Scientist: The target is a probable molybdenum cofactor guanylyltransferase from Bacillaceae: MGMKLAGIVLAGGQSRRFGSDKALEPFEESTFLDFALKNLKAVTETVAVIGRTDHYNENVQFFGDSAKYKGMGPLAGLYTAMNEVQAEWYLVLACDMPLIDKEILTVLLSGINEKQAAVIPVIHGKCHPLCALYHCSALSEIERLLDQKQLKMMTLLDQLNPVYLDESNFKNPGRFANINRREDLRILGDGHQQSIN

The starting design is an 84-residue minibinder: SEEKRLFDLALMEFTAMQMKGAIKSIVKASKRLEKIKAEGKGSEEEIKKLEDFIEKKKKLLGEYFELYVETAKKALEELKKELQ

Backbone model:
Amino acid sequence: MGMKLAGIVLAGGQSRRFGSDKALEPFEESTFLDFALKNLKAVTETVAVIGRTDHYNENVQFFGDSAKYKGMGPLAGLYTAMNEVQAEWYLVLACDMPLIDKEILTVLLSGINEKQAAVIPVIHGKCHPLCALYHCSALSEIERLLDQKQLKMMTLLDQLNPVYLDESNFKNPGRFANINRREDLRILGDGHQQSIN
Amino acid sequence: SEEKRLFDLALMEFTAMQMKGAIKSIVKASKRLEKIKAEGKGSEEEIKKLEDFIEKKKKLLGEYFELYVETAKKALEELKKELQ
């Protein structure tokens, strides 16, 4: 019986950009989300989305936000994931990092050990707590912080004493790029890749 | 460089998925527009919104296609350098 791993996309809070035109919503596609889910499916069969229930993806369960901690950011999303999906480790991936692939995720998984409850990449000095692993034992600390309204992910990390993996652990650390707009993709294609080497 | 080639391939895969999504959006909106025109039930405002949406997605599709082609050309040039 191997380690039980769940892949989690936190999709809450950032789904609205402007006053959305509801008449056009049925015609939009969720391709950033679907691409993130494809990458998670490459490393586990247990995949869920938190903070959205209006989409479909084969063999993926969708859960809304926690009623108890509604509006309390990604920490509340992680709470919901751990309560709704039974696993030992939770691999969290944000939708705005679509270039994270199986290779990156496999390196994160290699950081799992018996003493530490999280594995966090730190790429050029930046922590990525929403592209990271959390052990189920972190749930009690997550709940405590939510009850105290200490919502910063870095506060959670301070309590968990995580494994930190810097850029030297990854063949392609440029994949940690956040992609929020089409312009971000063009910048990456035009020259950002050359500076990574 | 293998890392650069792998990054280019991932970017191509991602942009291809975005192009596929744009095509699906165009098809769905175009089908709705055809139905409205055939039935004569849509307001001028609803028709214009769908037409503008389709136009916007066609432009987006073209932009992703250009990025895909640019990325593929860079990947090919890198491969040629490695194989000489």
């Amino acid at each position: 019986m191997g380690m039980k791993l769940a892949g989690i996309v936190l999709a809450g809070g950032q789904s609205r950009r402007f006053g959305s035109d509801k008449a056009l919503e049925p015609f939009e596609e969720s391709t950033f989300l679907d691409f993130a889910l494809k990458n998670l499916k490459a490393v586990t069969e247990t995949v869920a989305v938190i903070g959205r229930t209006d989409h479909y993806n084969e063999n993926v369960q969708f859960f809304g936000d926690s009623a108890k901690y509604k509006g309390m950011g990604p920490l509340a999303g992680l709470y919901t994931a751990m309560n709704e999906v039974q696993a030992e480790w939770y691999l969290v991936l944000a939708c705005d990092m679509p270039l994270i692939d199986k290779e990156i995720l496999t390196v994160l998984l290699s950081g799992i050990n018996e003493k530490q409850a999280a594995v966090i990449p730190v790429i050029h000095g930046k922590c990525h707590p929403l592209c990271a692993l959390y052990h189920c034992s972190a749930l009690s600390e997550i709940e405590r912080l939510l009850d105290q309204k200490q919502l910063k992910m870095m506060t959670l990390l301070d309590q968990l004493n995580p494994v930190y993996l810097d850029e030297s652990n990854f063949k392609n650390p440029g994949r940690f790029a956040n992609i929020n707009r089409r312009e971000d993709l063009r910048i990456l294609g035009d020259g950002h890749q050359q500076s990574i080497n | 460089s293998e890392e650069k080639r792998l990054f280019d391939l991932a970017l191509m895969e991602f942009t291809a998925m975005q192009m596929k999504g744009a095509i699906k959006s165009i098809v769905k909106a175009s089908k709705r527009l055809e139905k409205i025109k055939a039935e004569g039930k849509g307001s001028e405002e609803e028709i214009k919104k769908l037409e503008d949406f389709i136009e916007k997605k066609k432009k987006l599709l073209g932009e992703y296609f250009e990025l895909y082609v640019e990325t593929a050309k860079k990947a090919l040039e890198e491969l040629k350098k490695e194989l000489q």

Where do they meet?

Colleague: The binder's first helix lies against a hydrophobic patch that includes target F32, F35, P98 and L99. Its second helix meets target L24, R182 and L185, and both helices touch target F27. All structures and effects here are computed, not measured, and come from comparing predicted interfaces. Each mutant is judged against the template, the best design so far.

Scientist: Following F14V, how does the binder compare with the template?

Colleague: It is predicted to bind comparably, so the template stays. Binder F14, in the first helix, rests against target F32, F35, P98, L99 and L185. Valine is hydrophobic but much smaller. Its placement is uncertain, so the contacts cannot explain why it is tolerated.

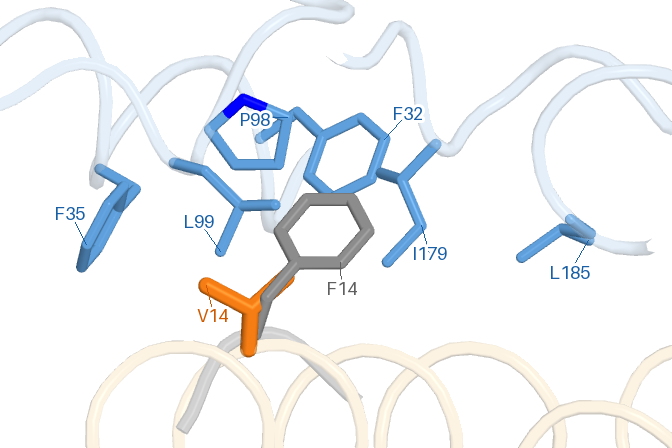
Binder F14V, with the old side chain gray, the new one orange, and target F32, F35, P98, L99, I179 and L185 blue. The close-ups each come from a single predicted structure, whose polar contacts are dashed; the text goes by what most predictions agree on, which may be fewer bonds.

Scientist: Is E66A likely to harm binding?

Colleague: Yes, it is predicted to be harmful, and we keep E66. This second-helix glutamate only grazes target R186. Alanine may forfeit an attraction to that arginine, but the mutant has no reliable pose to support the inference.

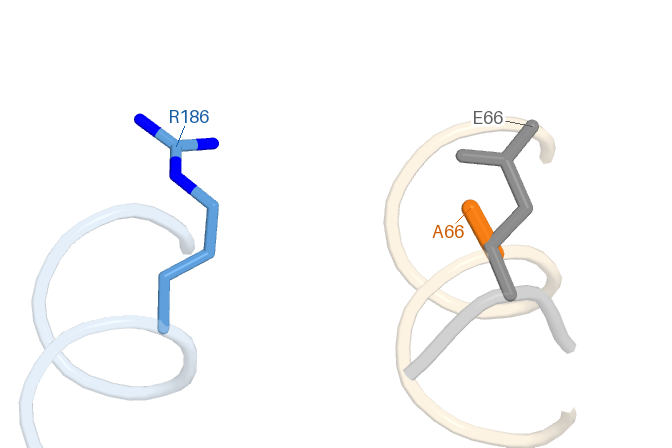
Binder E66A beside target R186.

Scientist: After S1T, how well does the binder bind?

Colleague: Probably about as well as before, by prediction, so S1 stays. Neither serine nor threonine makes lasting contact with the target from this N-terminal loop, which may be why an extra methyl group matters little.

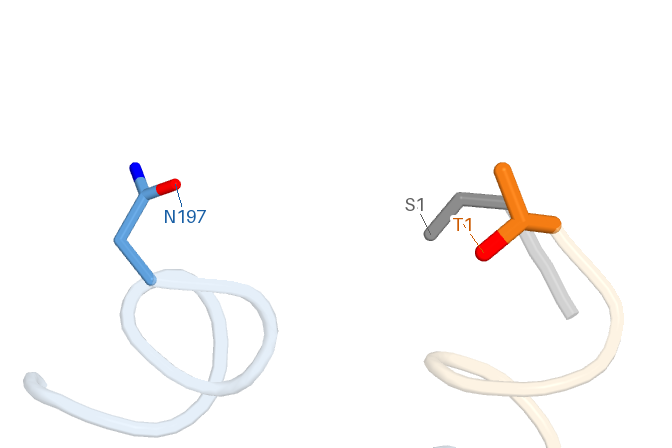
Binder S1T with target N197.

Scientist: Would you expect K4E to destabilise the complex?

Colleague: No, its stability is expected to stay about the same, and the template is unchanged. Binder K4, early in the first helix, leans on target Q193, whereas glutamate just brushes target H192. Binder F14 also trades target L185 for I179. Neither charge forms a salt bridge here, which may explain why the reversal is tolerated.

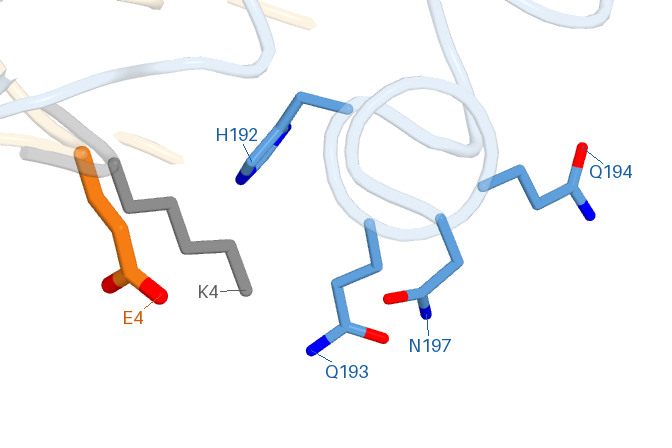
Binder K4E with target H192, Q193, Q194 and N197.

Scientist: What's the effect of K24M on binding?

Colleague: Negative, in the prediction, so K24 remains. This first-helix lysine lies against target E29. Methionine has a similar reach but no charge, so it plausibly suits an acidic neighbour less well, although its own position is unresolved.

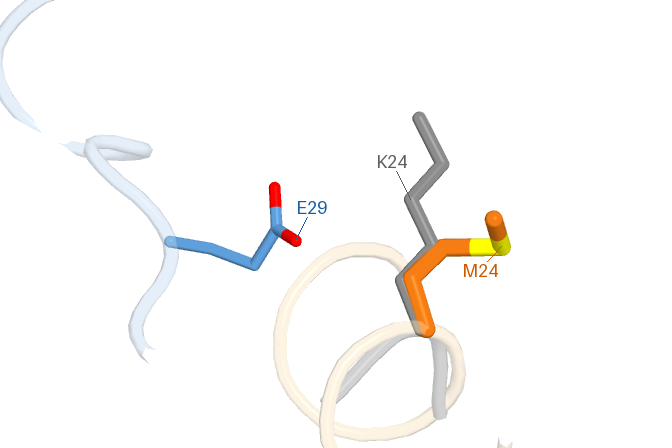
Binder K24M, laid onto the earlier design's pose, beside target E29.

Scientist: How does the Q18H mutant compare with the template?

Colleague: It is predicted to bind worse, and we keep Q18. From the first helix, that glutamine hydrogen-bonds to target T31 and rests on target F32. A stiffer histidine ring may not reproduce this geometry, but the mutant cannot be placed reliably enough to tell.

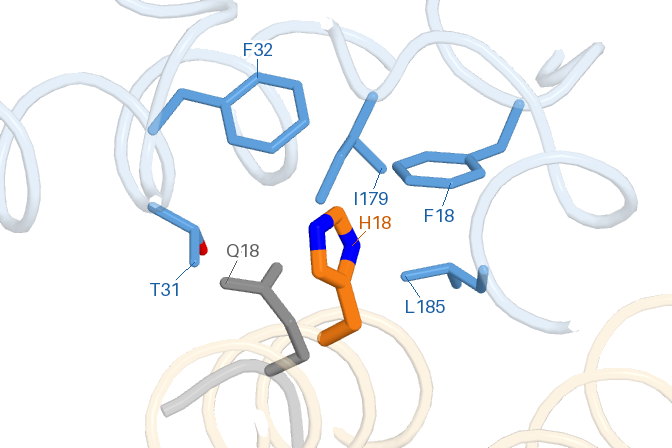
Binder Q18H among target F18, T31, F32, I179 and L185.

Scientist: Is F7T likely to be harmful?

Colleague: No, the prediction is neutral, and F7 stays. Its ring, on the first helix, sits against target L99 and L188, while threonine only skims target R175 and L188. The contacts don't explain why losing that packing costs so little.

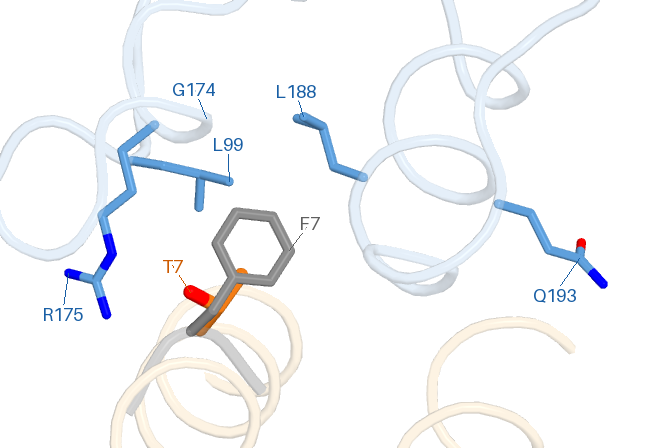
Binder F7T with target L99, G174, R175, L188 and Q193.

Scientist: How well does the binder hold on after K28L?

Colleague: About as well as before, as modelled, so the template stands. Binder K28, in the first helix, hydrogen-bonds to the backbone of target P26, touches F27 and forms a salt bridge with E29. A leucine side chain can make neither polar interaction, and with its pose uncertain, the tolerance is unexplained.

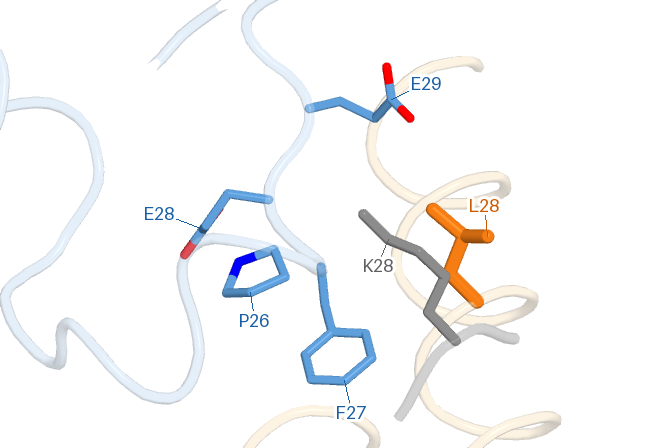
Binder K28L beside target P26, F27, E28 and E29.

Scientist: Would you expect D8Y to destabilise the complex?

Colleague: No, the complex is predicted to be stabilised, and this mutant becomes the template. Binder D8, in the first helix, hydrogen-bonds to target Q193, whereas tyrosine lightly touches target L188 and G191. Elsewhere, binder E3, L11 and K74 gain contact with target P173, L188 and G189, respectively, while binder F7 loses target L99 and binder E13 loses target F35. The benefit may come from this wider adjustment more than from the ring's own contacts.

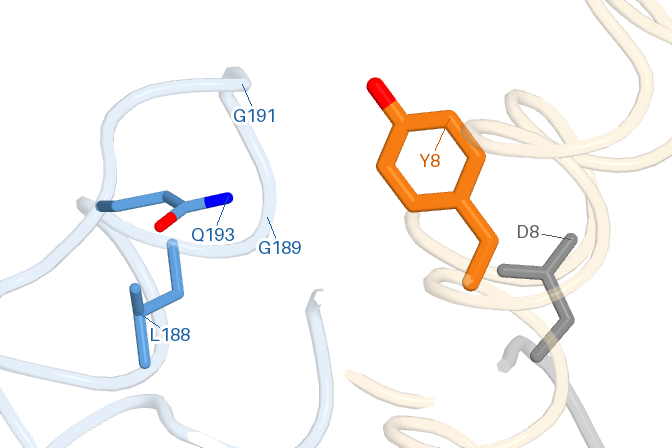
Binder D8Y with target L188, G189, G191 and Q193.

Scientist: What does Y8E do to binding?

Colleague: Negative, as computed, so Y8 is carried forward. The tyrosine's light contacts with target L188 and G191 give way to a glutamate with no dependable placement. Both acidic residues fare worse than tyrosine, suggesting that this spot prefers a bulky, uncharged side chain.

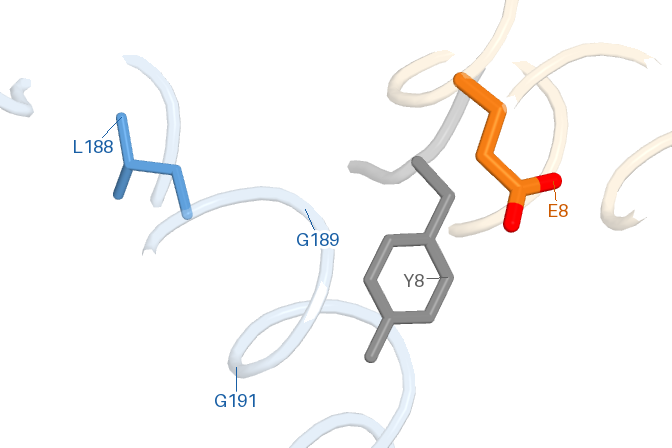
Binder Y8E near target L188, G189 and G191.

Scientist: Following M17F, how does the binder compare with the template?

Colleague: It is predicted to bind far better, so F17 joins Y8 in the template. Methionine at this first-helix position lies against target T31 and F35. Phenylalanine keeps both and reaches target D34, and its broad, rigid ring probably covers that helix surface more fully. Binder F7 regains target L99, and binder E13 gains packing against target F35 and a salt bridge to K38. In exchange, binder E3 and A10 lose contact with target P173 and R175, respectively, and binder L6 loses a backbone hydrogen bond to target N172.

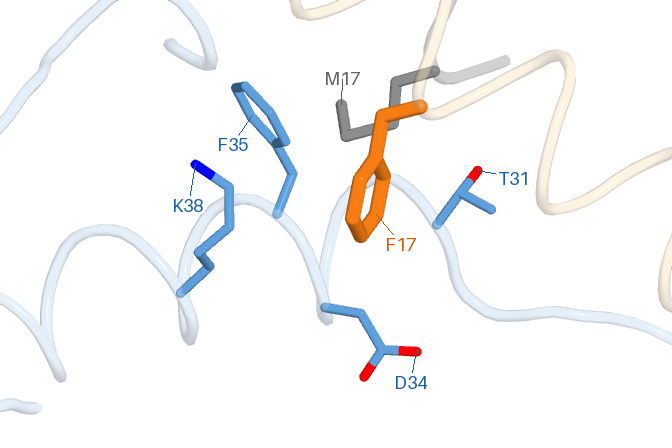
Binder M17F with target T31, D34, F35 and K38.

Scientist: Is K57T likely to hurt binding?

Colleague: No, it is expected to be neutral, and K57 stays. This second-helix lysine forms a salt bridge with target E28, while threonine scarcely reaches target L24. Binder F17 loses target T31, binder K24 loses target E29, and binder S25 loses its hydrogen bond to the target F27 backbone. New contacts may compensate: binder K56 forms a salt bridge with target D21, and binder A22 meets target F27.

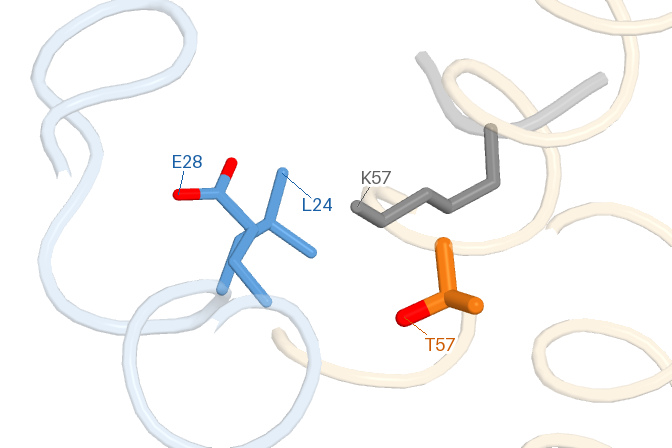
Binder K57T beside target L24 and E28.

Scientist: After T71F, how well does the binder bind?

Colleague: Probably better than before, the prediction says, and F71 enters the template. Threonine at this second-helix position has no consistent contact with the target. Phenylalanine reaches target L185 and G189, so it likely helps by burying nonpolar surface against the leucine, with the glycine leaving room for a ring.

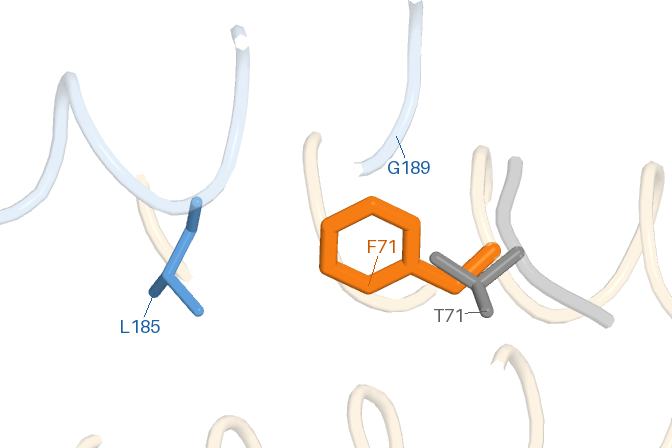
Binder T71F with target L185 and G189.

Scientist: Would you expect Q18L to make the complex less stable?

Colleague: Yes, it is predicted to be destabilised, so Q18 stays. Leucine touches target T31 and F32 but cannot make glutamine's hydrogen bond to T31. The pose shifts, bringing binder F7, A22 and K56 against target Q193, F27 and E25, respectively. Binder K24 leaves target E29, and binder S25 and K28 lose their hydrogen bonds to the target backbone. Since histidine also fares worse, glutamine's particular hydrogen-bonding geometry may help position the first helix.

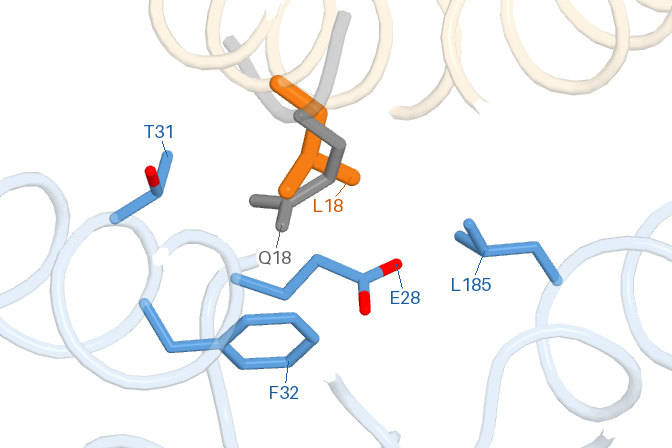
Binder Q18L among target E28, T31, F32 and L185.

Scientist: What's the effect of F14L on binding?

Colleague: Negative, by a large predicted margin, so F14 is kept. Leucine still touches target F32, F35 and P98 but swaps L185 for L99. Binder L6, F7 and A10 pick up target K171, A177 and R175, respectively. Meanwhile binder Y8 loses target G189, binder F17 loses target T31, and binder E13 loses its salt bridge to target K38. Size alone cannot explain this, because the even smaller valine is tolerated in the starting design. The ring may matter more once Y8, F17 and F71 are present, but that is an inference.

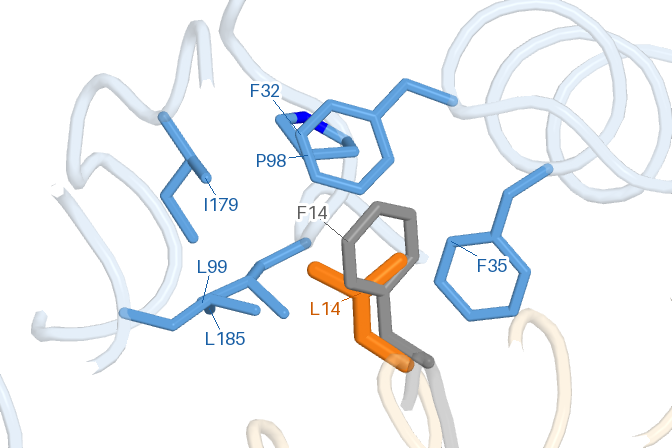
Binder F14L among target F32, F35, P98, L99, I179 and L185.

Scientist: Which design comes out best overall?

Colleague: The one carrying D8Y, M17F and T71F, which has a confidently modelled interface and is predicted to bind far better than the start: SEEKRLFYLALMEFTAFQMKGAIKSIVKASKRLEKIKAEGKGSEEEIKKLEDFIEKKKKLLGEYFELYVEFAKKALEELKKELQ

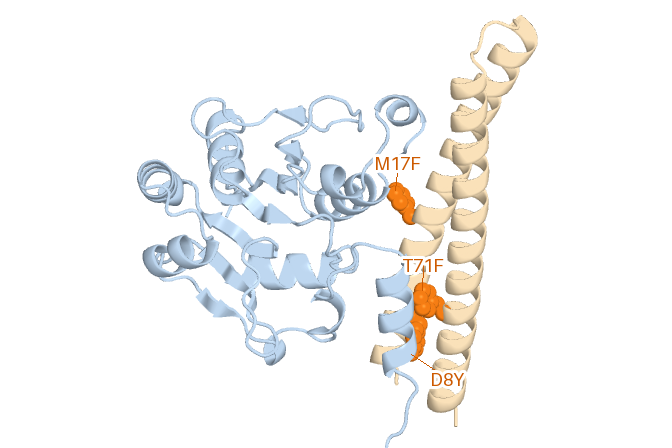
The whole final complex, with the target pale blue, the binder pale orange and the side chains that differ from the start as orange spheres.

Scientist: So what does this target want from a binder?

Colleague: The predictions favour aromatic side chains at binder position 17, against target T31, D34 and F35, at 71, against target L185 and G189, and at 8, beside target G189. Alongside these, they favour keeping binder F14 in the patch around target F32, F35 and P98. Among the binder's polar residues, they favour Q18 for its hydrogen bond to target T31 and, with less structural support, K24 near target E29 and E66 near target R186.

They argue against acidic residues at binder position 8, leucine at 14, histidine or leucine at 18, methionine at 24 and alanine at 66. The substitutions tried at 1, 4, 7, 28 and 57 change predicted binding little, so a visible contact, even a salt bridge, is not necessarily one the design depends on.